A nanobody against a bacterial DUF1858 protein

The target is a small bacterial protein containing a DUF1858 domain. Its site combines helical residues, including Leu15, Asp16, Ile18, Ser19 and Arg20, with loop residues such as Thr13, Leu44 and Phe45.

Target sequence: MSDENNPIDSEMTVLDIISRHRRTEAVFKSYDDQAGECICCHALFEPVRDVAKKYNLDLEKLLAELEAAQ

Starting nanobody: EVQLVESGGGLVQPGGSLRLSCAASGRTLGNSDMAWFRQAPGQEREFVAGISGKTGGSLYADSVRGRFTNSRDNSKNTLYLQMNSLRAEDTAVYYCAAKIRLSGGRPSPGESDGYWGQGTLVTVSS

Predicted complex (target, then binder):
């Protein structure tokens, strides 16, 4: 299997995602205003599904944006 | 129970270097996520660097990328932060944080931020 077939999983933490796919950091930063805080600072260790729940984000949309930014 | 103890802080001139250590005790952190944060007086806590227990990859804040390098020595249960080309704006208390993963790689339940150390002060001043 090629490395390019590693889709972003909703159970991956913010750290997992950004450490493999640095361009995804910008996606999380684009949500900071909606969240009212820096997501990478306050939810670094949290799974993306829990980030979406915590900040009332659309999980499917967030995952699609993260996949696109790889 | 896990304790994290930071060390290596101090006073250094601009352009200088310091190496911070974060020694963990209580259990082996081999697959934990670990990170460095910092907080200057009157400012919010800021992410500095992290290393994923799942992927092994490192992440750096843009303000430190190219100057700071994190690394982990699992045989010593210790996370390091090598800080080069230090600037006055790097002055802060630096904190180490870790999140224990469950078997199967899931983050541990019941702890929102995981474990934090007490911090070590870095002052960059001429």
């Amino acid at each position: 299997m090629s490395d390019e077939n590693n889709p972003i999983d909703s159970e991956m933490t913010v750290l997992d995602i950004i450490s493999r796919h640095r361009r995804t950091e910008a996606v999380f930063k684009s949500y900071d205003d909606q969240a009212g805080e820096c997501i990478c600072c306050h939810a670094l260790f949290e799974p993306v599904r829990d980030v979406a729940k915590k900040y009332n984000l659309d999980l499917e949309k967030l995952l699609a944006e993260l996949e696109a930014a790889q | 129970e896990v304790q994290l103890v930071e060390s290596g802080g101090g006073l250094v001139q601009p352009g200088g270097s310091l190496r911070l250590s974060c020694a963990a005790s209580g259990r082996t952190l081999g697959n934990s996520d670990m990170a460095w944060f910092r907080q200057a007086p009157g400012q919010e806590r800021e992410f500095v660097a992290g290393i994923s227990g799942k992927t092994g990859g490192s992440l750096y804040a843009d303000s430190v990328r190219g100057r700071f390098t994190n690394s982990r020595d699992n045989s010593k249960n210790t996370l390091y932060l090598q800080m080069n080309s230090l600037r006055a704006e790097d002055t802060a208390v630096y904190y180490c944080a870790a999140k224990i993963r469950l078997s199967g790689g899931r983050p541990s339940p019941g702890e929102s931020d995981g474990y934090w150390g007490q911090g070590t002060l870095v002052t960059v001043s001429s």

Residues are numbered sequentially along each chain, not by an antibody scheme. Each step mutates the parent, meaning the best nanobody so far. All structures, and all judgments of whether binding rises, falls or holds, are computed rather than measured.

Step 1. Alanine in place of Asp33, in CDR1, gives lower predicted affinity. The aspartate rests against target Leu15 and Phe45, close to the like charge of target Asp16. The variant has no reliable pose, so removing that charge is apparently not enough in itself.

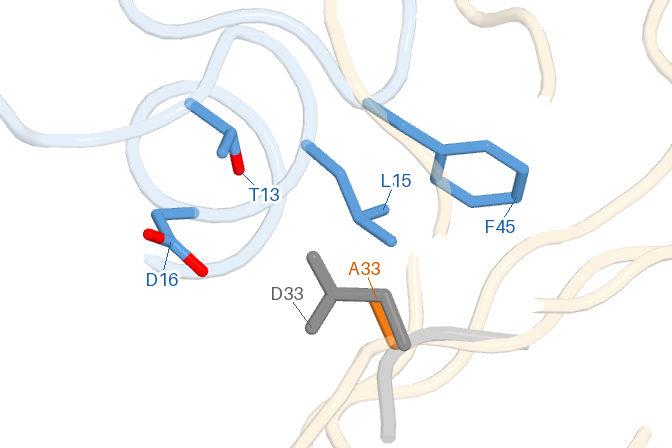
Alanine in place of Asp33 near target Leu15, Asp16 and Phe45, with the old side chain gray, the new orange and target residues blue. Each close-up shows one of several predicted models, with close polar atoms joined by dashes; the text follows the consensus of the predictions, so the two can differ.

Step 2. With tryptophan in place of Asp33, glutamine in place of Leu59 and phenylalanine in place of Ala97, predicted affinity is lower. No dependable pose emerges. Binder positions 33 and 97 already touch target Phe45, so two added rings may crowd it.

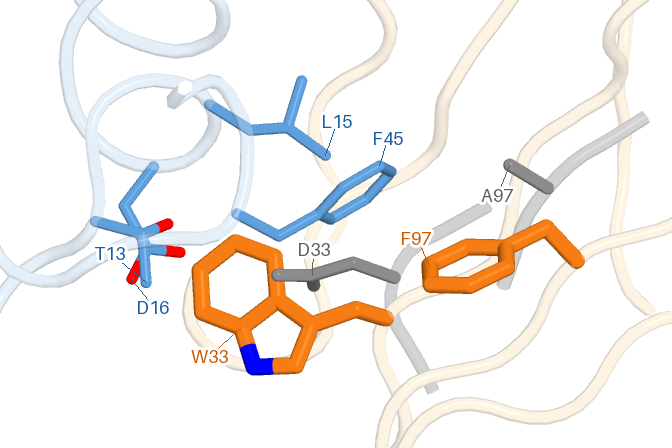
Tryptophan in place of Asp33 and phenylalanine in place of Ala97, with target Leu15 and Phe45.

Step 3. Alanine in place of Gly57, in CDR2, leaves predicted affinity about level. Glycine only grazes target Ser19, whereas alanine settles against it, evidently too small a gain to matter. The parent stays.

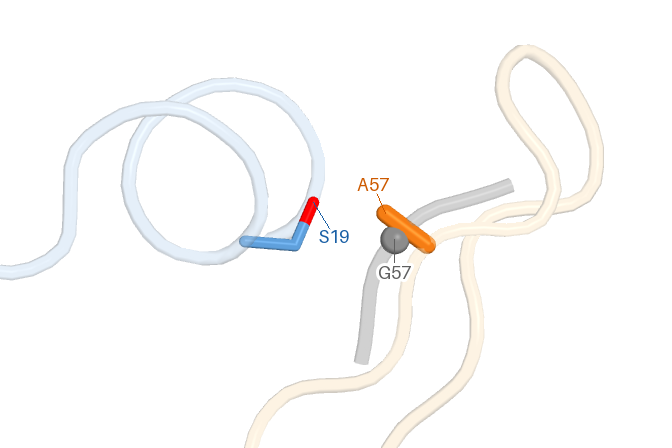
Alanine in place of Gly57, beside target Ser19.

Step 4. Arginine in place of both Asp33 and Ser58 makes predicted affinity far lower. The variant cannot be placed confidently. Arginine might complement target Asp16, but at binder position 33 its length may be hard to fit beside target Leu15 and Phe45.

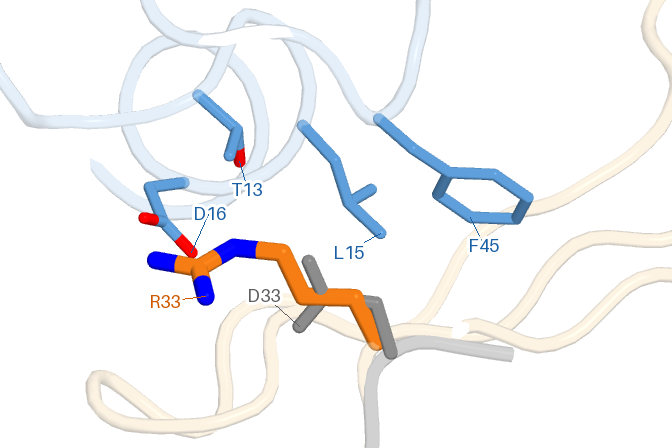
Arginine in place of Asp33, overlaid on the parent's pose near target Leu15, Asp16 and Phe45.

Step 5. For tyrosine in place of Asp33, isoleucine in place of Lys99 and tyrosine in place of Ser112, predicted affinity is lower. The first two original residues lie against target Phe45, and the serine brushes target Glu46. The new pose is too uncertain to assign blame.

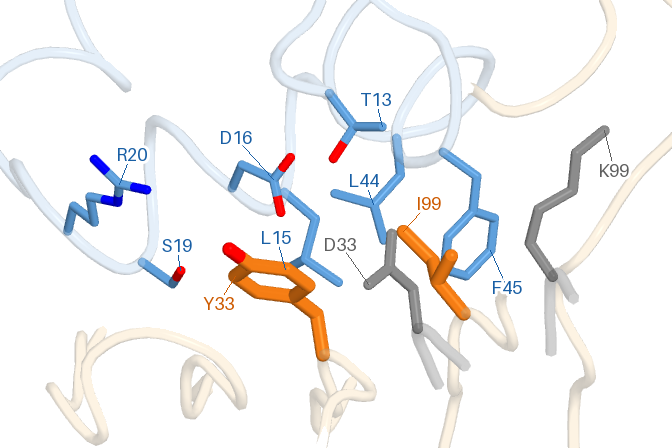
Tyrosine in place of Asp33 and isoleucine in place of Lys99, with target Leu15, Asp16 and Phe45.

Step 6. Isoleucine in place of Lys54, phenylalanine in place of Thr55 and alanine in place of Pro107 leave predicted affinity essentially unchanged. The ring reaches target Met12 but gives up threonine's hydrogen bond to target Ser19. Isoleucine loses the contact with target Asp16, while alanine keeps that with target Pro47. Gains and losses may cancel, and the parent stands.

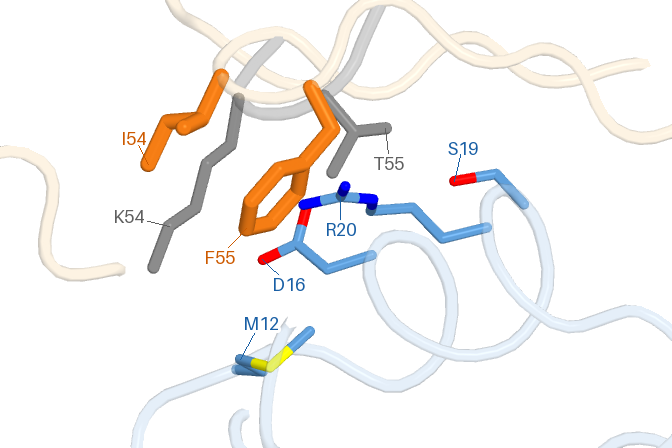
Phenylalanine in place of Thr55 and isoleucine in place of Lys54, near target Met12, Asp16 and Arg20.

Step 7. With arginine in place of Gly57 and glutamine in place of Gly114, predicted affinity is higher. Arginine lies against target Ser19. Glutamine, in CDR3, meets target Phe45 and hydrogen-bonds to target Glu46, where glycine made no steady contact. Binder Asp33 and Lys99 also gain hydrogen bonds, to target Thr13 and the Phe45 backbone respectively. Either mutation could be responsible, and both enter the parent.

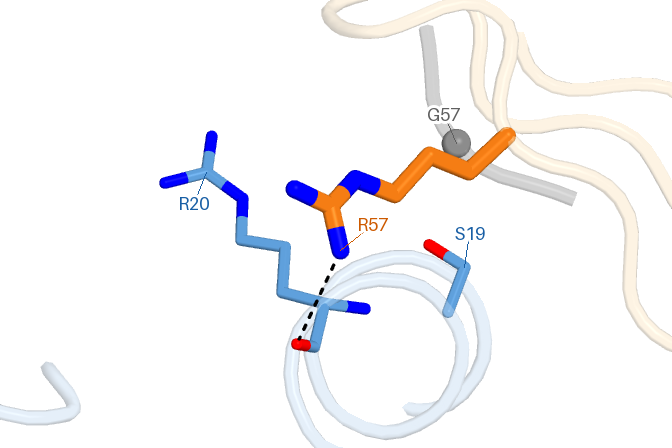
Arginine in place of Gly57, near target Ser19 and Arg20.

Step 8. Methionine in place of Asp33 yields lower predicted affinity. It still touches target Leu15 and Phe45 but cannot keep the hydrogen bond to target Thr13. This suggests that the position needs a polar tip despite its hydrophobic neighbors.

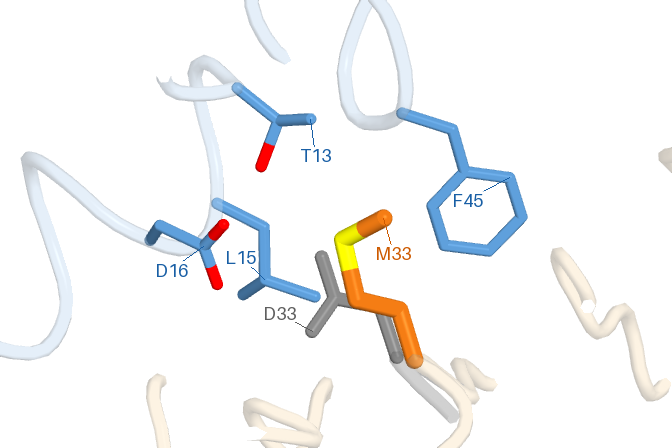
Methionine in place of Asp33, among target Thr13, Leu15 and Phe45.

Step 9. Asparagine in place of Ile51, in CDR2, hardly moves predicted affinity. Both side chains merely skim target Leu15, so the interface probably depends little on either. The mutation is not kept.

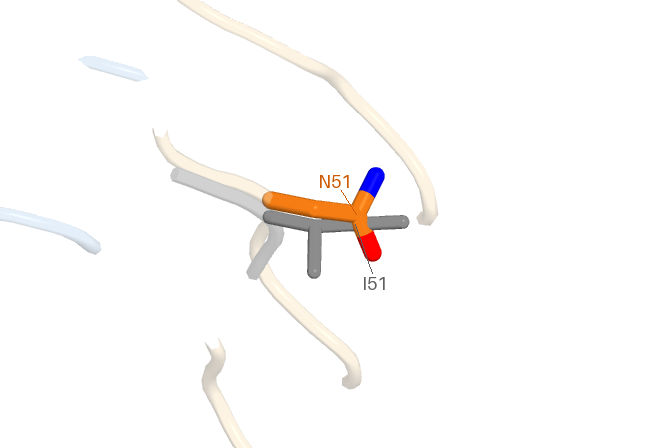
Asparagine in place of Ile51, with no target residue near enough to draw.

Step 10. When the nanobody has glutamine in place of Gly50 and arginine in place of Thr55, predicted affinity is lower. Glutamine contacts target Leu15 and hydrogen-bonds to target Ser19, but in a different pose, and arginine finds no steady partner. A side chain at binder position 50 may displace the nanobody.

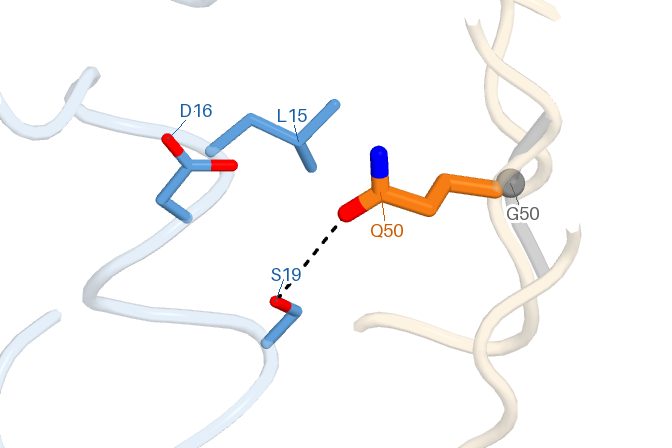
Glutamine in place of Gly50 near target Leu15 and Ser19, with the parent overlaid on the new pose.

Step 11. Phenylalanine in place of Thr55, on its own, keeps predicted affinity much the same. Threonine only brushes target Ser19 and Arg20 in this parent, while the ring lies against target Met12, Asp16 and Arg20. Broader contact brings no evident benefit, so threonine stays.

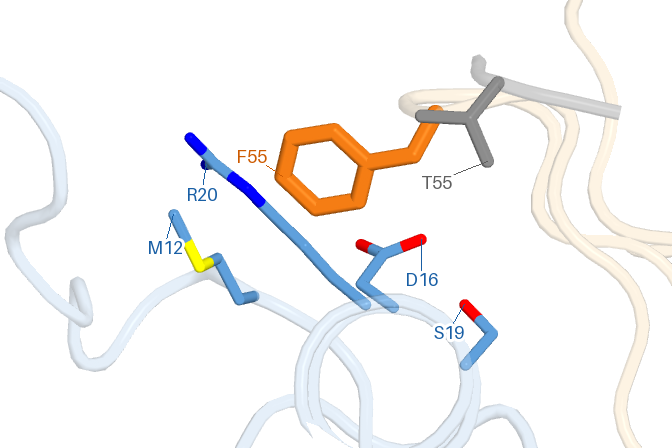
Phenylalanine in place of Thr55, with target Met12, Asp16 and Arg20.

Step 12. With methionine in place of both Gly50 and Ala97, predicted affinity is far lower. No credible pose is found. The small originals sit by target Leu15 and Phe45 respectively, probably leaving little room for longer chains.

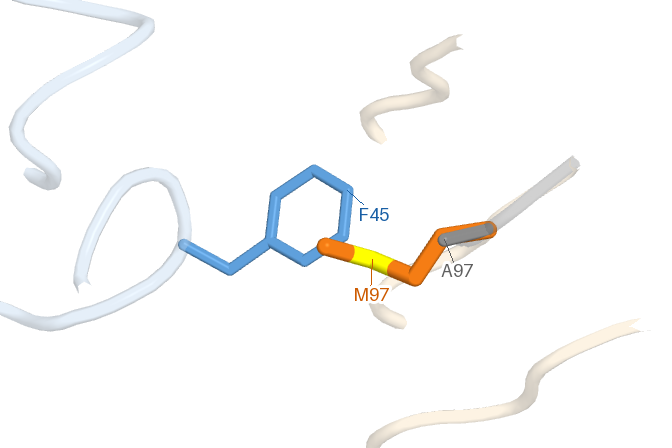
Methionine in place of Ala97, overlaid on the parent's pose beside target Phe45.

Step 13. Asparagine in place of Asp33, valine in place of Met34 and asparagine in place of Thr55 give higher predicted affinity. Binder Asn33 keeps aspartate's contacts and adds a hydrogen bond to target Asp16, as a neutral amide can. Binder Asn55 hydrogen-bonds to target Ser19, while Val34 stays peripheral. The new bonds plausibly help, though no mutation is isolated. All three carry forward.

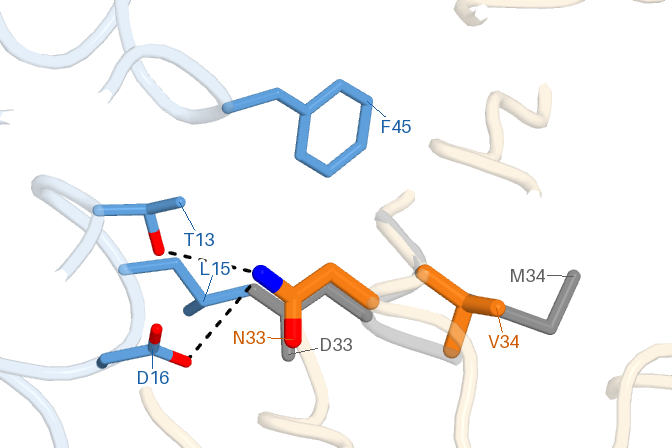
Asparagine in place of Asp33 and valine in place of Met34, near target Thr13, Leu15, Asp16 and Phe45.

Step 14. Given aspartate in place of Gly50 and lysine in place of Arg106, predicted affinity is far lower. The aspartate presses a charge against hydrophobic target Leu15, and the lysine has no steady contact. The pose shifts, and binder Asn33 loses both hydrogen bonds. A new salt bridge from binder Asp62 to target Arg22 evidently cannot compensate.

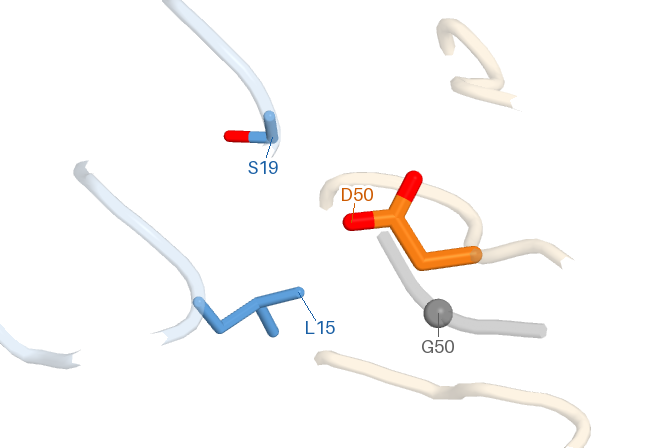
Aspartate in place of Gly50, near target Leu15 and Ser19.

Step 15. Arginine in place of Ala35, leucine in place of Ile51 and isoleucine in place of Arg57 lead to far lower predicted affinity. The pose is unresolved. Arginine may not fit where alanine meets target Phe45. Removing binder Arg57 also forfeits its salt bridge to target Glu4 and hydrogen bond to the target Arg20 backbone.

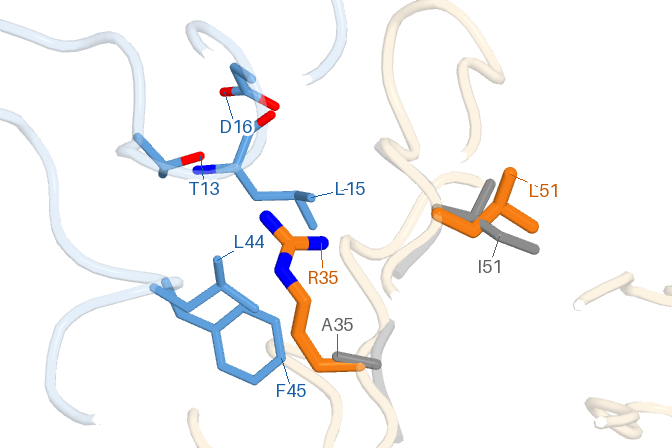
Arginine in place of Ala35 and leucine in place of Ile51, overlaid on the parent's pose near target Leu15 and Phe45.

Step 16. With glutamate in place of Leu59, in CDR2, predicted affinity is higher. Glutamate retains contact with target Ile18 and Ser19, loses target Leu15 and approaches the like charge of target Glu25. Binder Phe47 now reaches target Ile18, but the contacts do not clearly explain the gain. This variant becomes the parent.

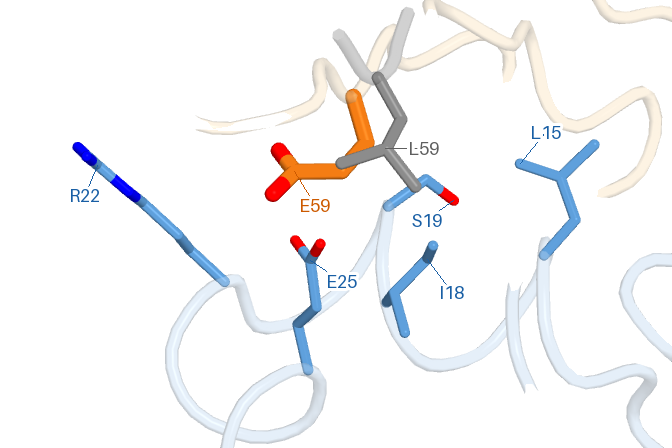
Glutamate in place of Leu59, with target Ile18, Ser19 and Glu25.

Step 17. Asparagine in place of Ser58 and phenylalanine in place of Glu59 hold predicted affinity roughly steady. Asparagine stays marginal, while the ring extends contact to target Arg22 and Glu25. Possibly offsetting this, binder Phe47 leaves target Ile18 and binder Asp62 loses its salt bridge to target Lys29. Neither mutation is kept.

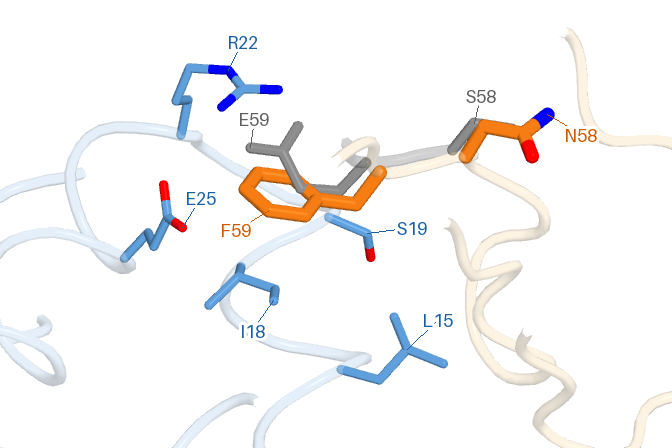
Phenylalanine in place of Glu59 and asparagine in place of Ser58, near target Ile18, Ser19, Arg22 and Glu25.

Step 18. For phenylalanine in place of Ala97 and lysine in place of Arg106, predicted affinity is far lower. No trustworthy pose remains. The arginine has no steady contact in this parent, so crowding at target Phe45 seems the likelier cause, although both variants with Lys106 fare poorly.

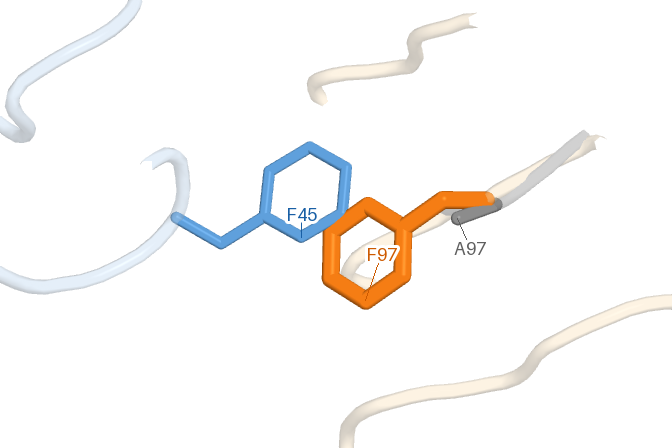
Phenylalanine in place of Ala97, overlaid on the parent's pose beside target Phe45.

The best design comes from step 16 and carries Asn33, Val34, Asn55, Arg57, Glu59 and Gln114. Its modelled interface is confident, and its predicted affinity is far higher than at the start.

Final nanobody: EVQLVESGGGLVQPGGSLRLSCAASGRTLGNSNVAWFRQAPGQEREFVAGISGKNGRSEYADSVRGRFTNSRDNSKNTLYLQMNSLRAEDTAVYYCAAKIRLSGGRPSPGESDQYWGQGTLVTVSS

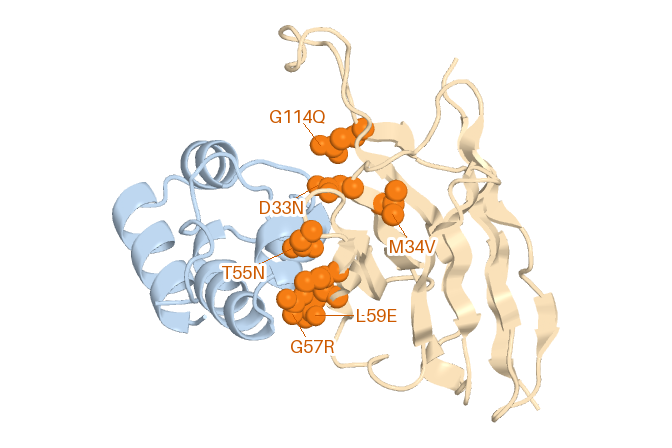
The final complex, with the target pale blue, the binder pale orange and mutated side chains as orange spheres.

The predictions favor a close fit around target Phe45, supplied by small binder Ala35 and Ala97 and flanked by Lys99 and Gln114, which hydrogen-bond to the target's Phe45 backbone and Glu46. Binder framework residues Phe37 and Phe47 cover target Cys41 and Leu44. Binder position 33 appears to need a compact polar side chain that reaches target Thr13 while resting on Leu15 and Phe45, and the best design uses asparagine.

Along the target helix bearing Asp16 and Ser19, the favored design is polar, with binder Ser52, Asn55, Arg57 and Glu59. Aromatic rings at binder positions 55 and 59 are tolerated without a predicted gain. The predictions argue against alanine or bulky side chains at binder position 33, and against enlarging Ala35, Gly50 or Ala97, although those three change only alongside other mutations.